# Reshaping a minibinder for a clostridial transcriptional repressor

The target, a transcriptional repressor from Clostridia (possibly one domain of it): MTRQKKIILDVLKAVNTHPTAEWIYQEAKQQIPGLSLGTVYRNLNLLRDNGEIMELNYGSSQSHFDGNAANHYHFQCRNCGEVFDLELPLIKNIETKASGVDGHKIEGHRLEFYGLCKTCLSRQAWE

The starting binder, 72 residues long: QFRIDFDGNDDDFDRFFQQLERRYGGNRDYNRPLHQFYERFYKDWYRYGRNRDSLQRALQRALDAFFRLARQ

A model of the two together, with the target as the first chain:
């Protein structure tokens, strides 16, 4: 793993938020003078391809990134657009129930949740 | 005419990105266009199979869009 890729990965793994490439660039640049934004984007795409991070696309022009590549659930509010980590443990037995149906070896799953966040739900209740 | 000779290795990408940012990266008017360029380029390239033909098309489309925004 190159030094640039490792620093970018470490910056991302040091937080539990979902930063944009701009935020990651500003943090990594403190350690790598002369780092280009393009190099940040290249390394983020390589890290996602290798399964070392997640890319979260909220339908916006900017992706967000999660240094926790292990499967876990996210929730997107359909009103404010914010994405949250859910404290929900992975649902067991989905892969087992799916395995062998069509002869496939099912090794994992992803679920995305949507609705109204706590704040938006409270605001809607006042109306 | 802007020509890009990529063989797909990491050094080619970094050299091109550094050239682009050396020319435009010090100007705040280009900050948002640069982000849009990288997001559009990787989205198109990956969507169309990440091969050499899709690389050239994705890069050219992203550059065309970048220069249109930059001229405004």
């Amino acid at each position: 793993m190159t030094r640039q890729k490792k620093i970018i990965l470490d910056v991302l793994k040091a937080v539990n938020t979902h930063p944009t490439a701009e935020w990651i660039y500003q943090e990594a640049k403190q350690q790598i003078p002369g780092l280009s934004l393009g190099t940040v984007y290249r390394n983020l795409n390589l890290l996602r391809d290798n399964g070392e991070i997640m890319e979260l696309n909220y339908g916006s022009s900017q992706s967000h990134f999660d240094g926790n590549a292990a499967n876990h659930y996210h929730f997107q509010c359909r009103n404010c657009g914010e994405v949250f980590d859910l404290e929900l443990p992975l649902i067991k037995n989905i892969e087992t129930k799916a395995s062998g149906v069509d002869g496939h070896k099912i090794e994992g799953h992803r679920l995305e949740f949507y609705g109204l966040c706590k704040t938006c739900l409270s605001r809607q209740a006042w109306e | 005419q802007f020509r890009i000779d990529f063989d797909g290795n990491d050094d080619d990408f970094d050299r091109f990105f550094q050239q682009l940012e050396r020319r435009y990266g010090g100007n705040r008017d280009y900050n948002r266009p640069l982000h849009q360029f990288y997001e559009r380029f990787y989205k198109d390239w990956y969507r169309y199979g990440r091969n050499r033909d899709s690389l050239q098309r994705a890069l050219q489309r992203a550059l065309d869009a970048f220069f249109r925004l930059a001229r405004q």

The site centred on a helical stretch of the target, from Leu37 to Asp49, with Glu22 and the loop holding Gln62 and Ser63 alongside. The binder's first helix faced target residues Ser36 to Thr39 and Arg42, while its second ran past Glu22, Tyr41 and Asn45. All structures and binding effects here were predicted, not measured, and may be mistaken.

Every replacement was made in the binder. Each mutant was built from, and compared with, the best design so far, called the template.

## 1. p.Leu34Gln, p.Glu39His and p.Arg50Ser

This mutant's engagement with the target likely faded sharply. No reliable binding arrangement emerged. In the template, Glu39 had hydrogen-bonded to target Tyr41 and the Ser63 backbone, Arg50 had formed a salt bridge with target Asp49, and Leu34 had only grazed target Leu37. Losing the Glu39 bonds may have mattered, but no replacement could be singled out.

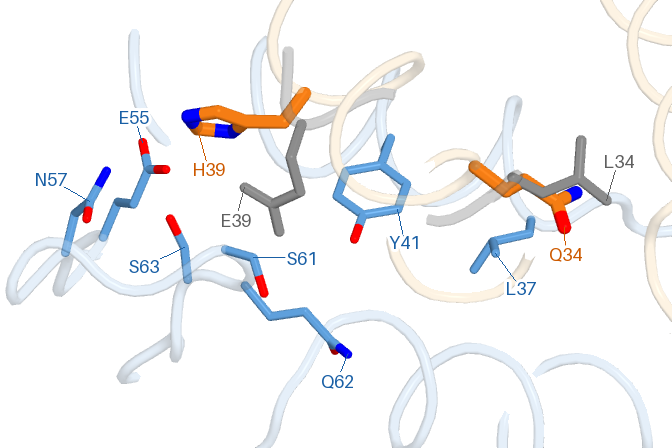
p.Glu39His and p.Leu34Gln near target Leu37, Tyr41 and Ser63, with old side chains gray, new ones orange and target residues blue. Only one of the repeated predictions is pictured each time, with dashes for its possible hydrogen bonds; a bond that most other predictions lack is treated as absent in the text.

## 2. p.Asp14Glu, p.Glu21Ala and p.Tyr42Phe

The prediction was no gain, no loss, so the template stayed. Glu14 kept the hydrogen bond to target Thr39 but lost the salt bridge to Arg42. Ala21 gave up glutamate's bonds to the backbone of target Leu37 and Gly38, while Phe42 preserved tyrosine's packing. New contacts, from binder Phe17 to target Thr39 and binder Gln18 to the target Gly34 backbone, may have compensated.

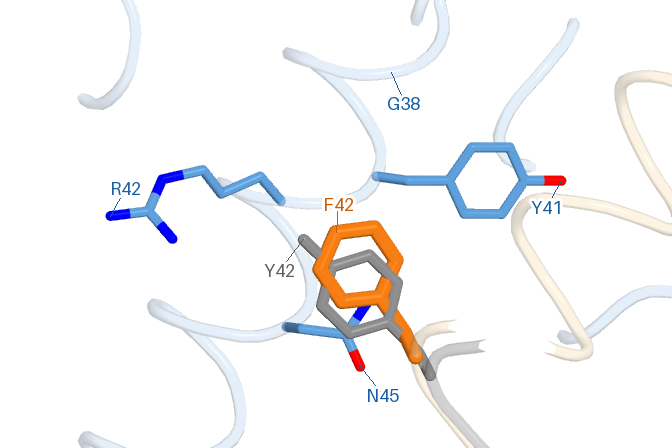
p.Tyr42Phe beside target Tyr41, Arg42 and Asn45.

## 3. p.Tyr38Met, p.Tyr42Met and p.Tyr46Trp

Against the template, the computed outcome was a large loss. The three tyrosines had covered the target helix from Leu37 to Asp49, and without them the model could not place the binder with confidence. Flexible methionines may have been poor substitutes for flat rings, though the bulkier Trp46 could also have contributed.

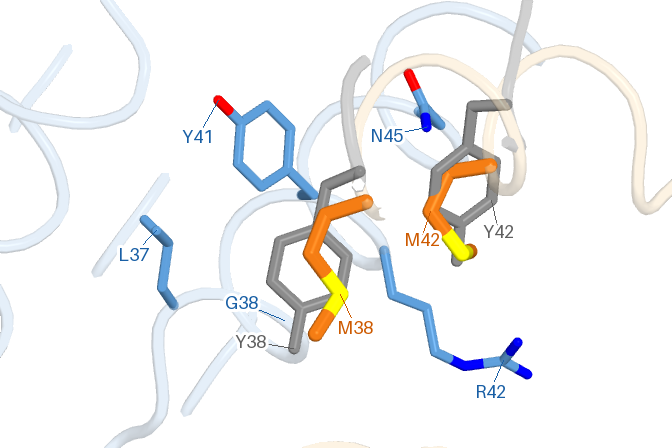
p.Tyr42Met and p.Tyr38Met against target Leu37, Gly38, Tyr41 and Arg42.

## 4. p.Asn31Arg

This replacement left predicted affinity about as it was. On the second helix, Asn31 had hardly reached target Glu22, whereas the longer, positively charged arginine formed a salt bridge with it. Exposed charge pairs compete with water, which may explain the lack of benefit. The template was unchanged.

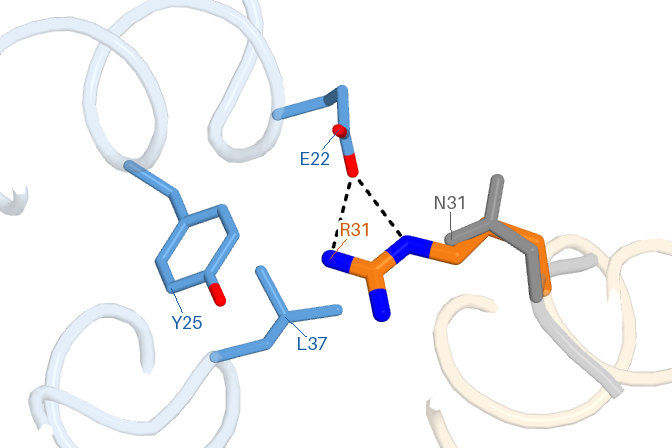
p.Asn31Arg near target Glu22, Tyr25 and Leu37.

## 5. p.Asp7Asn, p.Asn31Arg and p.Tyr42Phe

Engagement likely intensified, and this mutant became the template. Arg31 again paired with target Glu22, and Phe42 lay against target Tyr41, Arg42 and Asn45 as tyrosine had. Loop position 7 made no lasting contact before or after. Binder Asp14 gained packing on target Thr39, while contacts with target Arg48 and Asp49 thinned. Since Arg31 alone had been neutral, the gain apparently needed at least one of its companions.

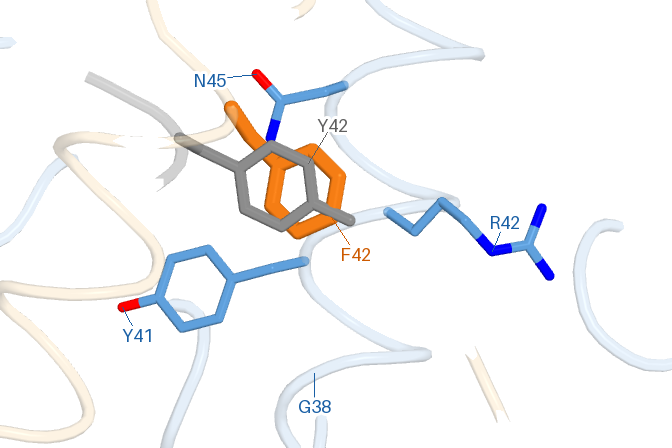
p.Tyr42Phe with target Gly38, Tyr41, Arg42 and Asn45.

## 6. p.Asp44Glu

This one was a keeper, predicted to bind better, and became the new template. Neither side chain touched the target steadily. Binder Tyr46 picked up packing on target Asn45, while binder Asp14 lost its salt bridge and its Thr39 packing, so the contacts offered no clear explanation. Glutamate generally suits helices better than aspartate and may have steadied the second helix.

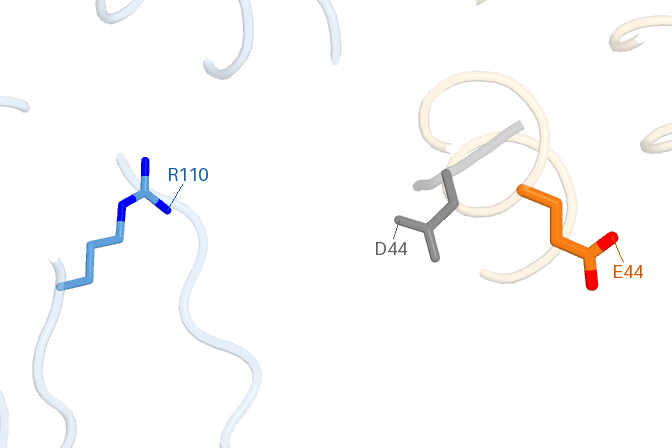
p.Asp44Glu shown with target Arg110.

## 7. p.Glu21Ile, p.His35Trp and p.Arg50Gln

The modelled outcome was a heavy loss relative to the template. No dependable complex was found. His35 had hydrogen-bonded to both target Glu22 and Tyr41, a role the larger tryptophan might not have been able to fill. Isoleucine could not reproduce the Glu21 bonds to the target backbone, and glutamine removed the charge facing target Asp49.

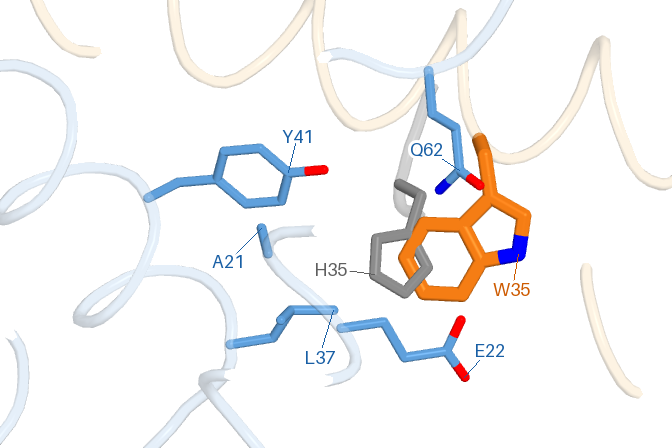
p.His35Trp among target Glu22, Leu37, Tyr41 and Gln62.

## 8. p.Asp12Asn, p.Phe16His and p.Tyr46Arg

These replacements weakened predicted affinity. Arg46 traded tyrosine's packing on target Asn45 and Asp49 for a salt bridge with Glu55 and contact with the like-charged Arg48. Positions 12 and 16 made no steady target contact, yet their helix rearranged its grip: binder Asp10 and Phe17 let go of target Arg42, and Asp14 paired with it. The cost may therefore have arisen in the first helix.

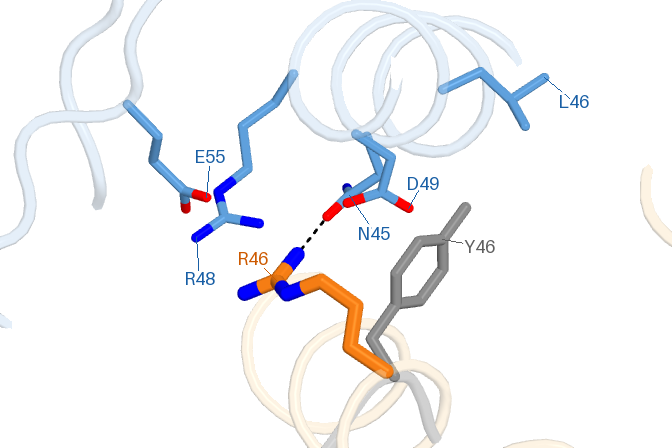
p.Tyr46Arg near target Asn45, Arg48, Asp49 and Glu55.

## 9. p.Phe13Tyr, p.Glu21Gln and p.Arg31Val

Engagement likely fell a long way. Tyr13 only brushed target Arg42, where phenylalanine had packed, and Val31 lost the salt bridge to target Glu22. Gln21 kept the bond to the target Leu37 backbone and added one to Tyr25, but dropped the bond to Gly38. Several small losses may have added up.

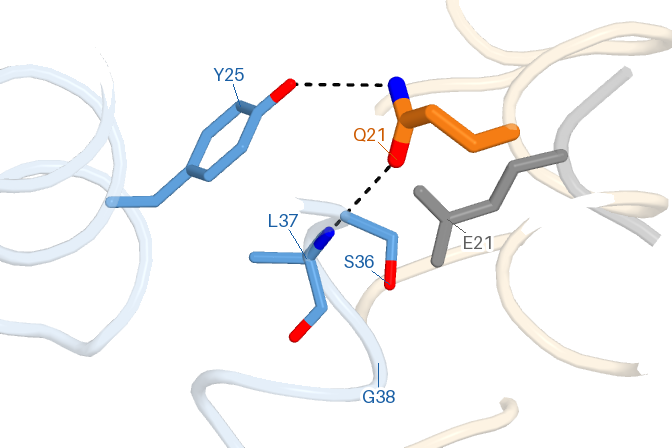
p.Glu21Gln beside target Tyr25, Ser36, Leu37 and Gly38.

## 10. p.Asp10Glu, p.Phe17Leu and p.Glu39Leu

This was one to drop, predicted to bind far worse. Its position on the target was left uncertain. Leucine could not supply the hydrogen bonds from Glu39 to target Tyr41 and Ser63. The mutant also lost the ring covering target Gly38, Thr39 and Arg42, and lengthened an acid that had paired with Arg42.

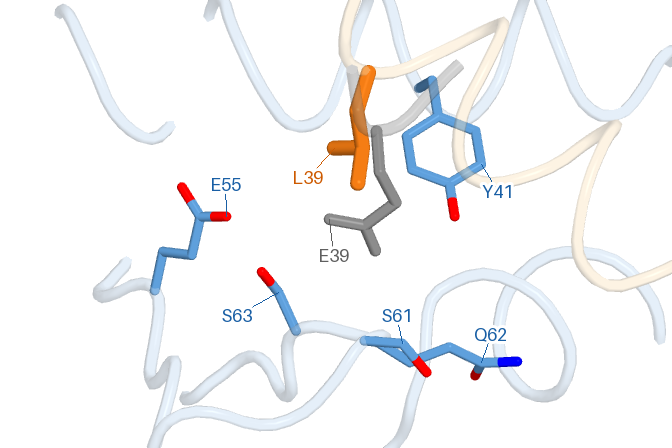
p.Glu39Leu facing target Tyr41, Gln62 and Ser63.

## 11. p.Tyr38His

Compared with the template, the predicted result was a large loss. This single replacement left no convincing binding mode. Tyr38 had rested on target Leu37, Gly38 and Tyr41. Glycine has no side chain and leaves room for a broad ring, which the smaller, more polar histidine probably filled poorly.

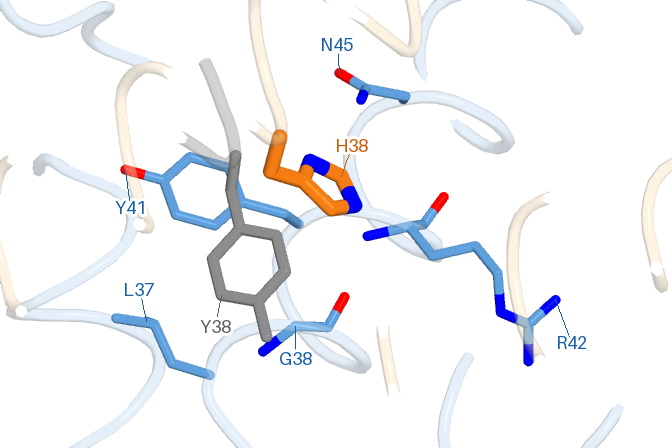
p.Tyr38His over target Leu37, Gly38 and Tyr41.

## 12. p.Phe13Trp, p.Phe17Glu and p.Arg31Tyr

Predicted affinity weakened greatly. With no trustworthy complex, only the old contacts offered clues. Glu17 put a charge where a nonpolar ring had covered target Gly38, a plausible penalty. Trp13 added bulk where phenylalanine had met target Arg42, and Tyr31 could not form a salt bridge with target Glu22.

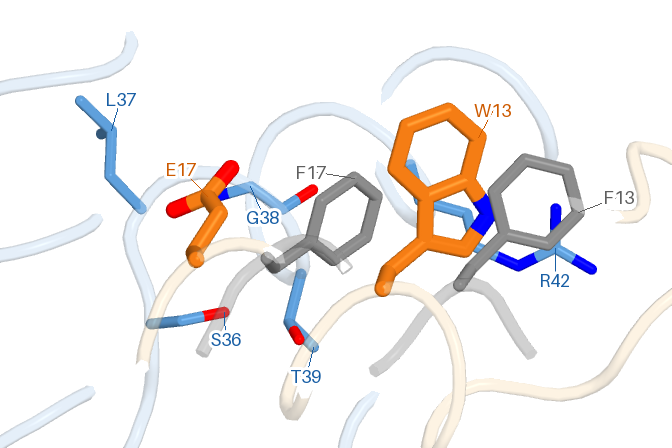
p.Phe17Glu and p.Phe13Trp, laid onto the template's pose, near target Gly38, Thr39 and Arg42.

## 13. p.Asn9Ser, p.Phe13Pro and p.Arg31Lys

Engagement with the target likely faded. Lys31 preserved the salt bridge to target Glu22, and loop position 9 remained out of contact. Pro13 scarcely met target Arg42, and binder Asp10 lost its salt bridge there, although Asp14 gained one. Proline lacks the backbone hydrogen that helices rely on, so it may have disturbed the first helix.

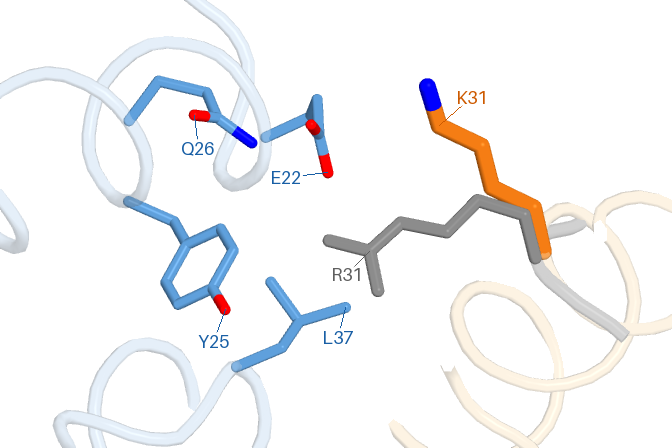
p.Arg31Lys beside target Glu22, Tyr25 and Gln26.

## 14. p.Glu21Phe, p.Phe42Ala and p.Lys43Asn

This mutant was set aside, expected to bind much worse. The model settled on no clear arrangement. Alanine removed the ring lying on target Tyr41, Arg42 and Asn45, while Phe21 put nonpolar bulk where glutamate had bonded to the target backbone. Lys43 had only skimmed target Asn57, making it a less likely cause.

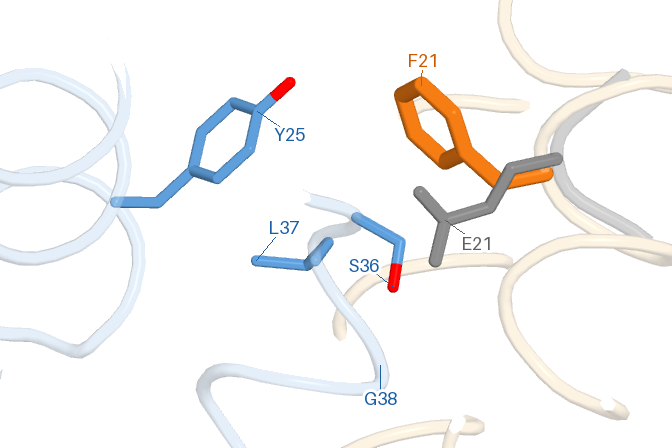
p.Glu21Phe, laid onto the template's pose, near target Ser36, Leu37 and Gly38.

## 15. p.Phe42Tyr, p.Arg50Pro and p.Leu55Ala

The computed outcome against the template was a loss. Tyr42 touched the same target residues as phenylalanine. Pro50 could not pair with target Asp49, and binder Phe17 slipped off target Thr39 and Arg42. Position 55, in the third helix, never contacted the target steadily, but shrinking it may have loosened the binder's own fold.

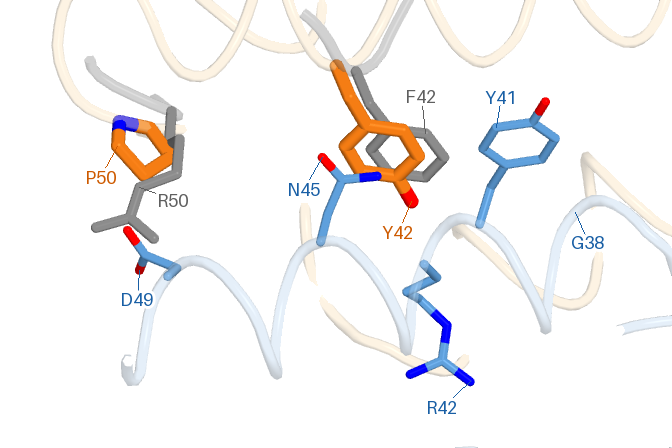
p.Phe42Tyr and p.Arg50Pro with target Tyr41, Arg42, Asn45 and Asp49.

## 16. p.Arg31Phe, p.His35Trp and p.Tyr38Phe

The set sharply reduced predicted affinity. The binder could not be placed reliably. Both of its polar partners for target Glu22, Arg31 and His35, had become larger rings or lost their charge, and Phe38 lacked tyrosine's hydroxyl. Trp35 had now appeared in two heavy losses, though never alone.

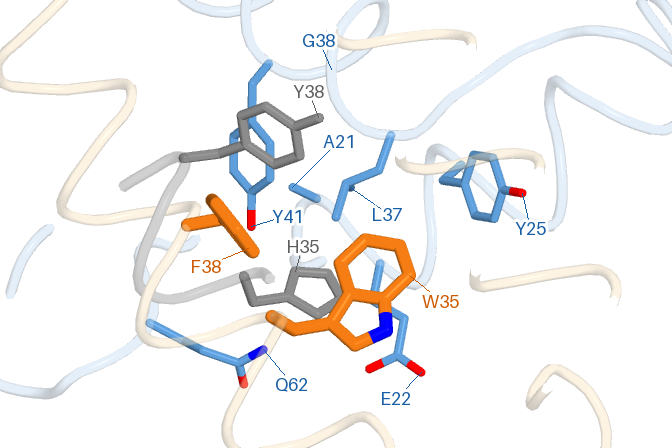
p.His35Trp and p.Tyr38Phe near target Glu22, Leu37, Gly38 and Tyr41.

## 17. p.Phe42Glu

Engagement likely dropped steeply. Glu42 hydrogen-bonded to target Asn45 but gave up the ring's packing on Tyr41, Arg42 and Asn45, and binder Tyr46 also lost its packing on Asn45. No salt bridge formed with target Arg42. This position apparently needed a flat nonpolar surface more than a complementary charge.

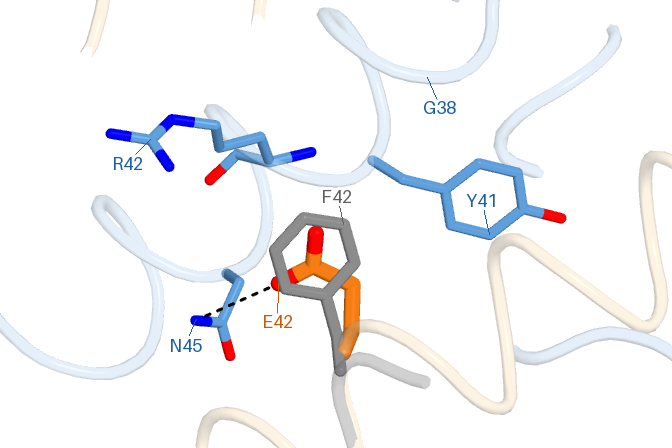
p.Phe42Glu facing target Tyr41, Arg42 and Asn45.

## 18. p.Phe13Met, p.Tyr30Asn and p.Tyr46Arg

This was a keeper, with better predicted binding, and it became the template. Met13 still packed on target Arg42, which gained packing from binder Asp10 and a salt bridge from Asp14, while binder Phe17 withdrew from Thr39 and Arg42. Arg46 hydrogen-bonded to target Asn45 and lay against Arg48 despite their like charges. Position 30 stayed out of contact. Arg46 had also featured in the weaker mutant 8, so it could not take the credit by itself.

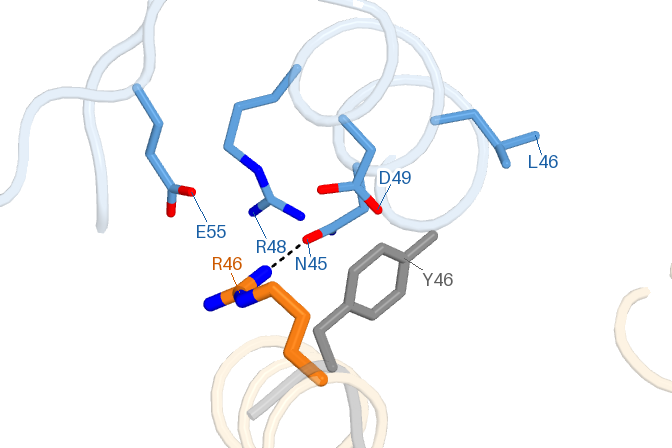
p.Tyr46Arg beside target Asn45, Arg48 and Asp49.

## What the target wants

Mutant 18 was the best design overall: QFRIDFNGNDDDMDRFFQQLERRYGGNRDNRRPLHQFYERFFKEWRRYGRNRDSLQRALQRALDAFFRLARQ

It carried p.Asp7Asn, p.Phe13Met, p.Tyr30Asn, p.Asn31Arg, p.Tyr42Phe, p.Asp44Glu and p.Tyr46Arg. It was predicted to bind far better than the starting design, with a confidently modelled interface.

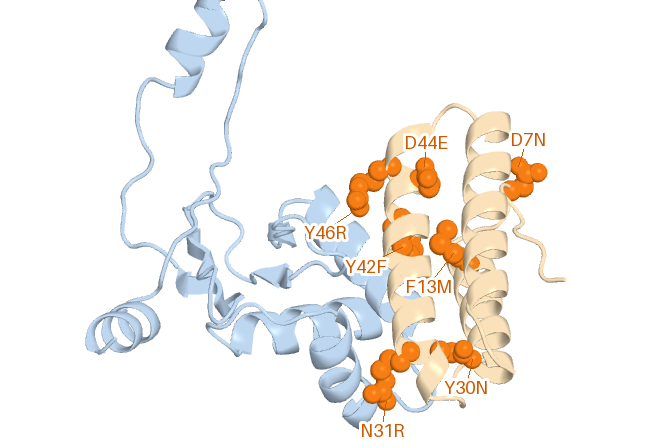
The final complex, with the target pale blue, the binder pale orange and side chains that differ from the start as orange spheres.

The predictions favored broad aromatic rings against the target's Leu37 to Asn45 stretch: tyrosine at binder position 38, and phenylalanine or tyrosine at 42. These had the clearest support, because a single polar replacement at either was very costly. Glutamate at 44 also helped on its own, apparently indirectly.

The remaining preferences were less certain, resting mostly on combined replacements. Around target Arg42, the predictions favored acids at binder positions 10 and 14 and methionine or phenylalanine at 13, with Phe17 covering target Gly38. Binder His35 and Glu39 supplied hydrogen bonds around target Tyr41, and Glu21 bonded to the target backbone, though alanine there was tolerated in one combination. Arginine at 31 paired with target Glu22 but brought no gain alone.

The changes to avoid, by these predictions, were small or polar replacements for the central rings and, more tentatively, tryptophan at 35, loss of the acid at 39 and proline in the first helix.